# Substitutions in a nanobody against an LprI family protein

The target was a lysozyme inhibitor LprI family protein from Enterobacteriaceae.

Target sequence: MRVMMMLLMLFSDLSYATDLECNKVQSSDQVYLCSKQSLEASDKKLNQEYRELLKSVSVQYSSHERLKDEFIKKIKISQRSWIDFRDKNCEVLSYQIDVGTHAYETSINLCKDKMTQERSKELGLILN

Starting nanobody, numbered sequentially along the chain: EVQLVESGGGLVQAGGSLRLSCVASGISFYLLAMAWYRQPPGNERDWVATIMGSSLYYADSVKGRFTVSRDNAKNTLYLQMNSLEPEDTATYYCWDVLRKIWGQGTLVTVSS

Every structure and outcome here reflects how a structure prediction model saw the interface, and none was measured in a lab.

## Step 1: Y57D

Y57D, in the nanobody's CDR2, came out far behind the starting design in the prediction. The tyrosine had rested against target N23 and V25, and with aspartate the nanobody could no longer be placed reliably. A short, charged side chain was probably a poor replacement for a broad ring covering valine. The starting design remained the parent, the best design so far and the basis for the next substitution.

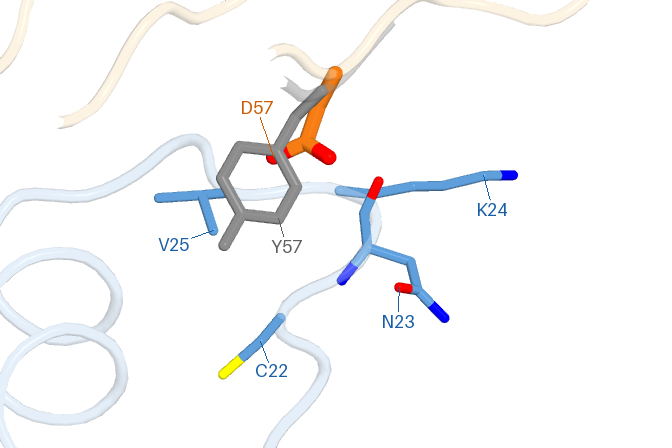
Y57D beside target C22, N23, K24 and V25, with the old side chain in gray, the new one in orange and target residues in blue. The close-ups each come from a single predicted structure, whose polar contacts are dashed; the text follows the consensus of the predictions, so the two can differ.

## Step 2: G53L

G53L, also in CDR2, was predicted to be advantageous. Glycine had only grazed target L110, whereas leucine lay against L110, D113 and K114 on a target helix. It likely filled vacant space, meeting another leucine and the carbon portions of the charged residues. Although binder L98 lost its contact with target A103, this design became the parent.

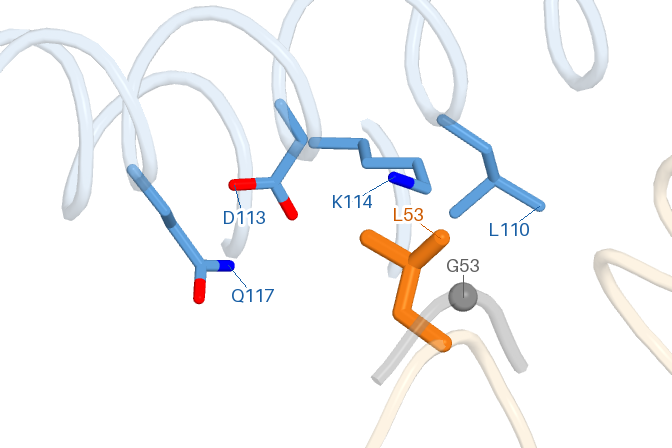
G53L with target L110, D113, K114 and Q117.

## Step 3: M52L

Next door in CDR2, M52L was predicted to be severely damaging. Methionine had reached target V31, C34, S35 and L110, bridging separate helical segments, and the leucine variant had no dependable placement. Both residues are hydrophobic, so shape may have been the issue: methionine's slender, flexible chain can fit where a branched one cannot. M52 stayed.

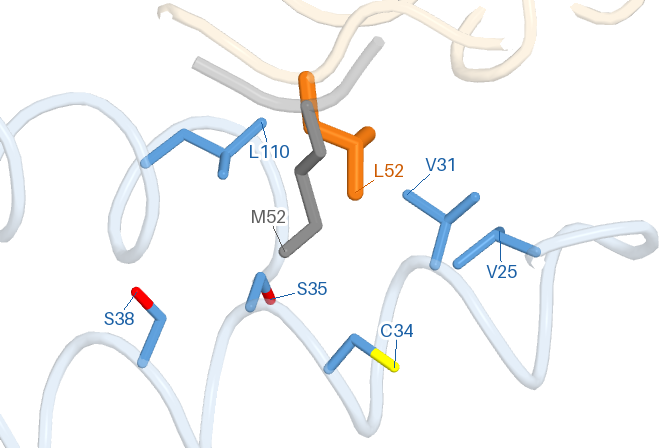
M52L among target V25, V31, C34, S35, S38 and L110.

## Step 4: Y30I

The CDR1 substitution Y30I came out about level with the parent in the prediction. Tyrosine had touched target L93 and K114, while isoleucine made no lasting contact with the target. That the ring could go at so little cost suggested that its contacts brought little net benefit. The parent was unchanged.

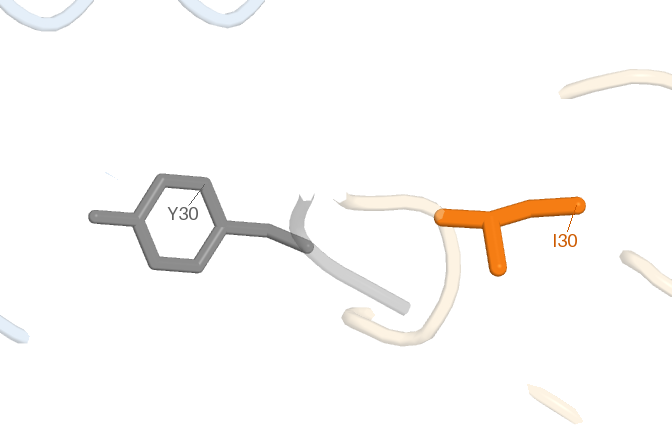
Y30I, with the old binder laid onto the new pose and no target residue close enough to be drawn.

## Step 5: V97Y

In CDR3, V97Y came out ahead in the prediction. Tyrosine kept valine's contacts with target S28 and V31 and extended to target S27, plausibly because its ring covered more of the surface where the target's loop meets a helix. In CDR1, binder L31 gained a contact with target C111 and binder L32 lost one with target L110. V97Y was carried forward alongside G53L.

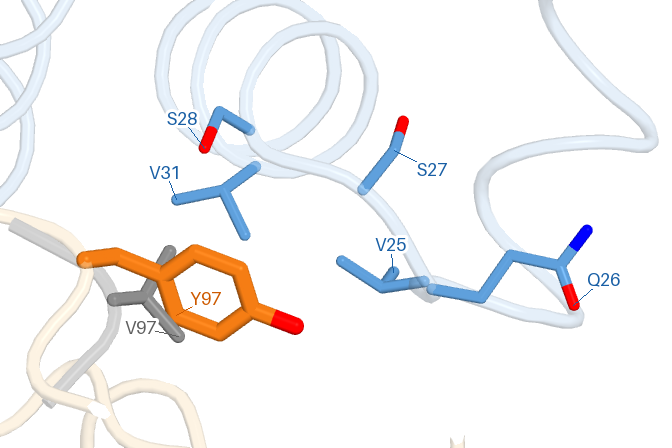
V97Y with target V25, Q26, S27, S28 and V31.

## Step 6: Y97L

Y97L, at the same CDR3 position, fell behind the new parent in the prediction. Leucine still touched target S27 and V31, and its contact with target S28 became a backbone hydrogen bond.

Elsewhere, binder F29 and L32 picked up target L93 and L110, respectively, while binder Y30 lost target K114, L31 lost C111 and W47 lost V25. These mixed changes offered no single explanation, though leucine may have lacked the ring's breadth. The parent kept Y97.

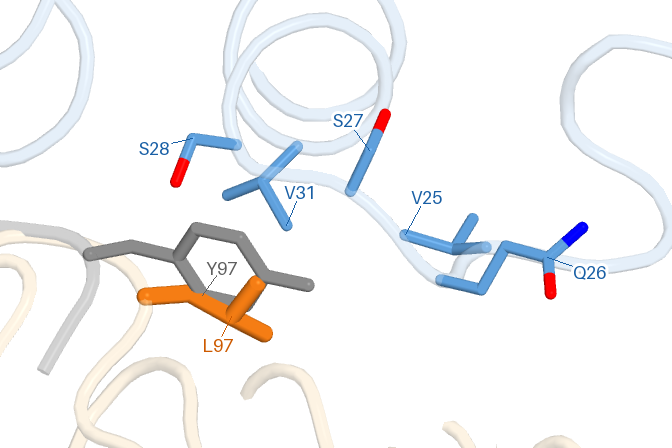
Y97L beside the target stretch from V25 to S28, along with V31.

## Step 7: Y97S

Putting serine there, Y97S, left the design far behind in the prediction. Where tyrosine had covered target S27, S28 and V31, there was now no trustworthy arrangement of the complex to inspect. Serine retains a hydroxyl but very little nonpolar surface, which was probably inadequate opposite target V31. The substitution was dropped.

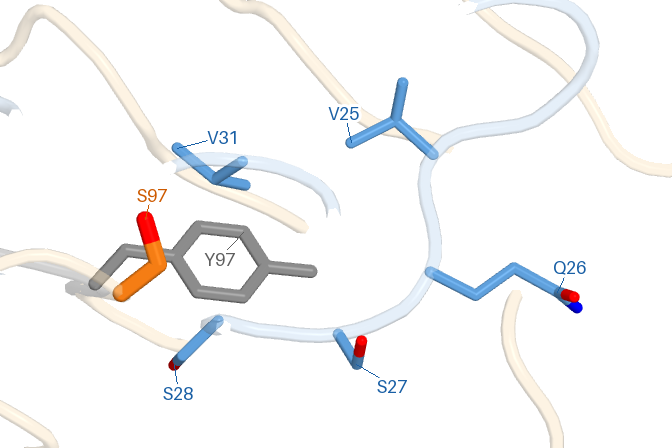
Y97S near target V25, Q26, S27, S28 and V31.

## Step 8: Y30G

Back in CDR1, Y30G was predicted to be advantageous. Like isoleucine, glycine gave up the tyrosine's contacts with target L93 and K114, but this time its neighbours made new ones. Binder G26 formed a backbone hydrogen bond to target Q96, binder F29 met target L93, and binder L32 regained target L110, although binder L31 left target C111.

Because Y30I had made little difference, losing the ring was unlikely to be the whole explanation. Glycine allows backbone angles that other residues resist, and it may have let the loop settle better. Y30G joined the parent.

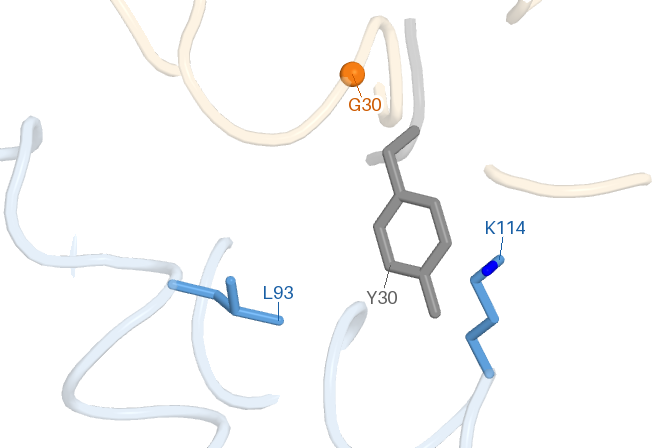
Y30G with target L93 and K114.

## Step 9: F29M

The adjacent CDR1 substitution F29M was predicted to be tolerated, with no clear gain or loss. Methionine touched target L93 and C111 just as phenylalanine had, suggesting that this hydrophobic patch did not require a ring. Binder S28 also gained a hydrogen bond to the backbone of target L93 and a contact with target Q96. These additions brought no evident advantage, and F29 stayed.

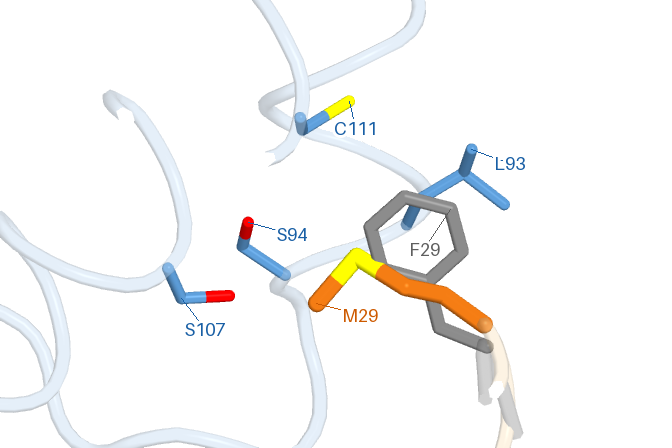
F29M with target L93, S94, S107 and C111.

## Step 10: Y97I

Y97I in CDR3 was predicted to be highly damaging. Isoleucine held on to target S28 and V31 but did not reach S27, and the backbone hydrogen bond between binder G26 and target Q96 disappeared. Reduced coverage may have contributed, but the contacts did not fully explain so large a drop. The parent was retained.

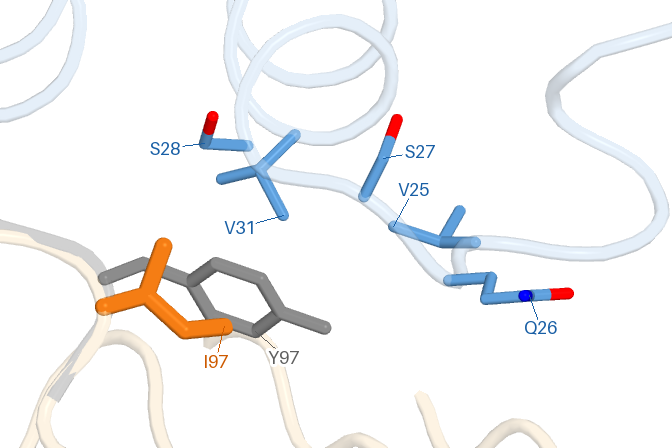
Y97I alongside target V25, Q26, S27, S28 and V31.

## Step 11: Y97G

Removing that side chain altogether, Y97G, also put the design far behind in the prediction. The nanobody had no convincing position on the target, and glycine offered nothing to replace the ring over target S27, S28 and V31. Unlike binder position 30, this site seemed to depend on its side chain. Y97 remained.

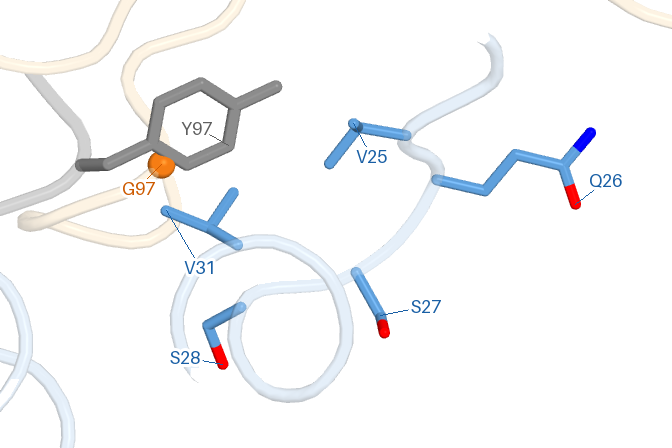
Y97G with the target segment from V25 to S28 and nearby V31.

## Step 12: F29L

With F29L in CDR1, the prediction was essentially unchanged. Leucine preserved the contacts with target L93 and C111, and binder S28 again touched target Q96 and hydrogen-bonded to the backbone of target L93. Phenylalanine, methionine and leucine thus fared alike, implying that hydrophobic bulk mattered more here than exact shape. The parent kept F29.

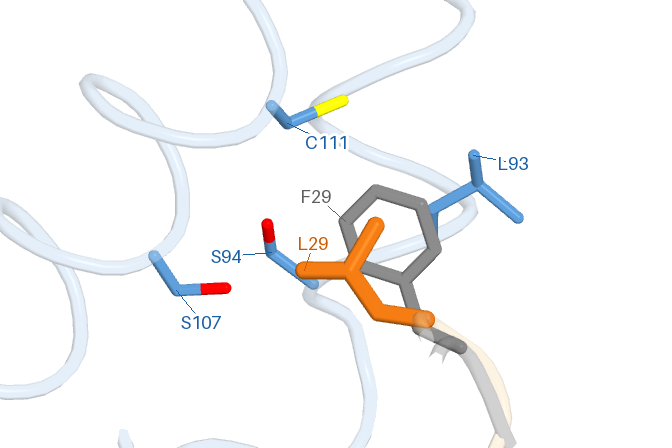
F29L beside target L93, S94, S107 and C111.

## Step 13: K100P

K100P in CDR3 was predicted to be tolerated, finishing roughly even with the parent. Neither lysine nor proline engaged the target consistently. Proline removes a positive charge and restricts the backbone, but neither change appeared to matter at this position. The substitution was not carried forward.

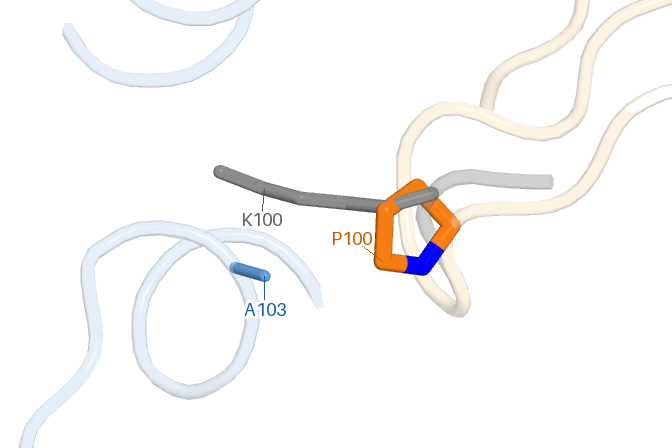
K100P with target A103.

## Step 14: L98D

L98D, in the same loop, came out far behind in the prediction. Leucine had leaned against T106 and S107 on a target helix, and the aspartate variant yielded no reliable complex. Threonine and serine are polar, but they also present carbon atoms that a leucine can cover. Burying a charge there probably cost more in lost hydration than their hydroxyls could repay. L98 stayed.

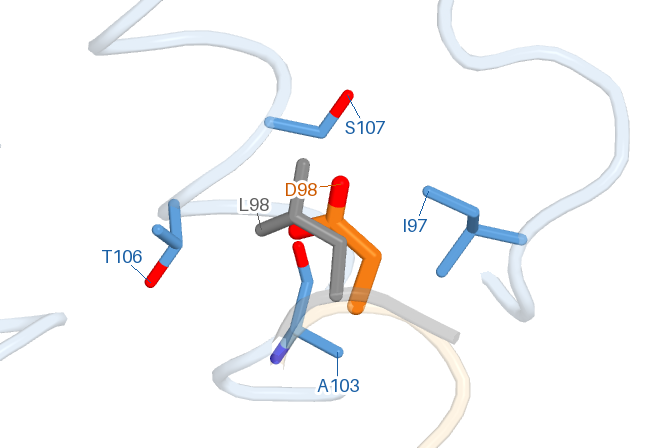
L98D among target I97, A103, T106 and S107.

## Step 15: Y57W

The CDR2 substitution Y57W came out ahead in the prediction. In the parent, tyrosine had lain along target N23, K24 and V25. Tryptophan stayed against K24 and V25 and formed hydrogen bonds to the backbone of target C22 and N23.

Its larger ring system carries an NH donor, so it probably suited a loop offering both nonpolar surface and backbone carbonyls. Aspartate, tried earlier, supplied neither a ring nor a side-chain donor. This design became the parent.

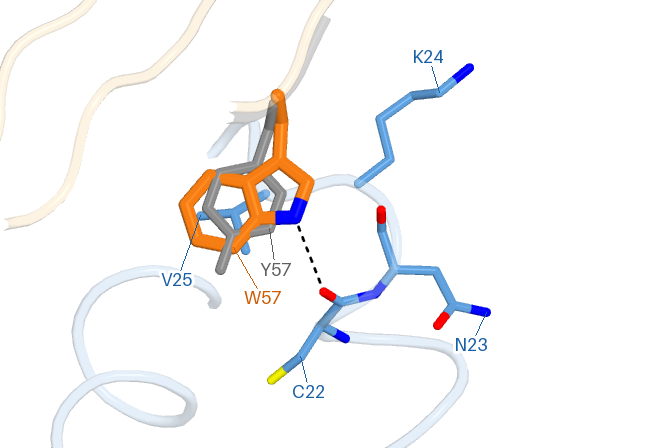
Y57W with target C22, N23, K24 and V25.

## Step 16: Y97V

Y97V, which restored the original CDR3 residue, was predicted to be damaging. Valine touched target S28 and V31 but gave up S27. Binder L98 gained a contact with target I97, while binder R99 lost its hydrogen bond to target Q96. The result agreed with step 5 and suggested that the ring still helped after the changes in the other loops. Y97 was kept.

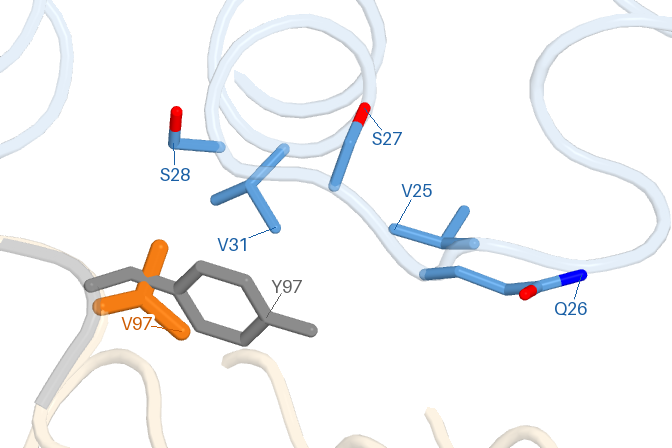
Y97V next to target V25, Q26, S27, S28 and V31.

## The design with Y30G, G53L, Y57W and V97Y

The best design overall was the one made in step 15. It came out far ahead of the starting nanobody in the prediction, and its interface was modelled with confidence.

Final sequence: EVQLVESGGGLVQAGGSLRLSCVASGISFGLLAMAWYRQPPGNERDWVATIMLSSLWYADSVKGRFTVSRDNAKNTLYLQMNSLEPEDTATYYCWDYLRKIWGQGTLVTVSS

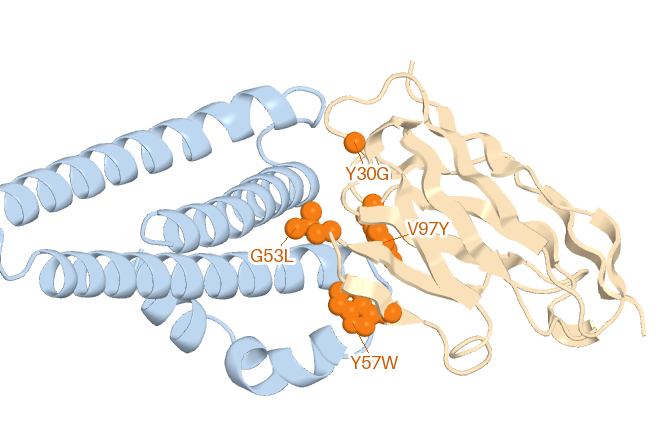
The whole final complex, with the target in pale blue, the binder in pale orange and side chains that differ from the start as orange spheres.

## What this target wants from a binder

In CDR2, the predictions favored tryptophan at 57 against the target's C22 to V25 stretch, methionine at 52 between target V31, C34, S35 and L110, and leucine at 53 over target L110, D113 and K114. In CDR3, they favored tyrosine at 97 across target S27, S28 and V31, and leucine at 98 against target T106 and S107. Binder R99 hydrogen-bonded to target Q96, while position 100 accepted proline.

In CDR1, the predictions favored glycine at 30, apparently for the freedom it gave the loop to meet target L93 and Q96. Binder position 29 accepted each sizeable hydrophobic residue tried.

The framework also took part in the modelled interface. Binder Y37 and T50 hydrogen-bonded to the backbone of target Q26 and V25, respectively, binder W47 lay against target K24 and Q26, and binder D60 formed a salt bridge with target K24. These positions were never varied, so their preferences remained untested.

The predictions argued against aspartate at binder positions 57 and 98, leucine at 52, and every smaller replacement tried for Y97, especially glycine, serine and isoleucine.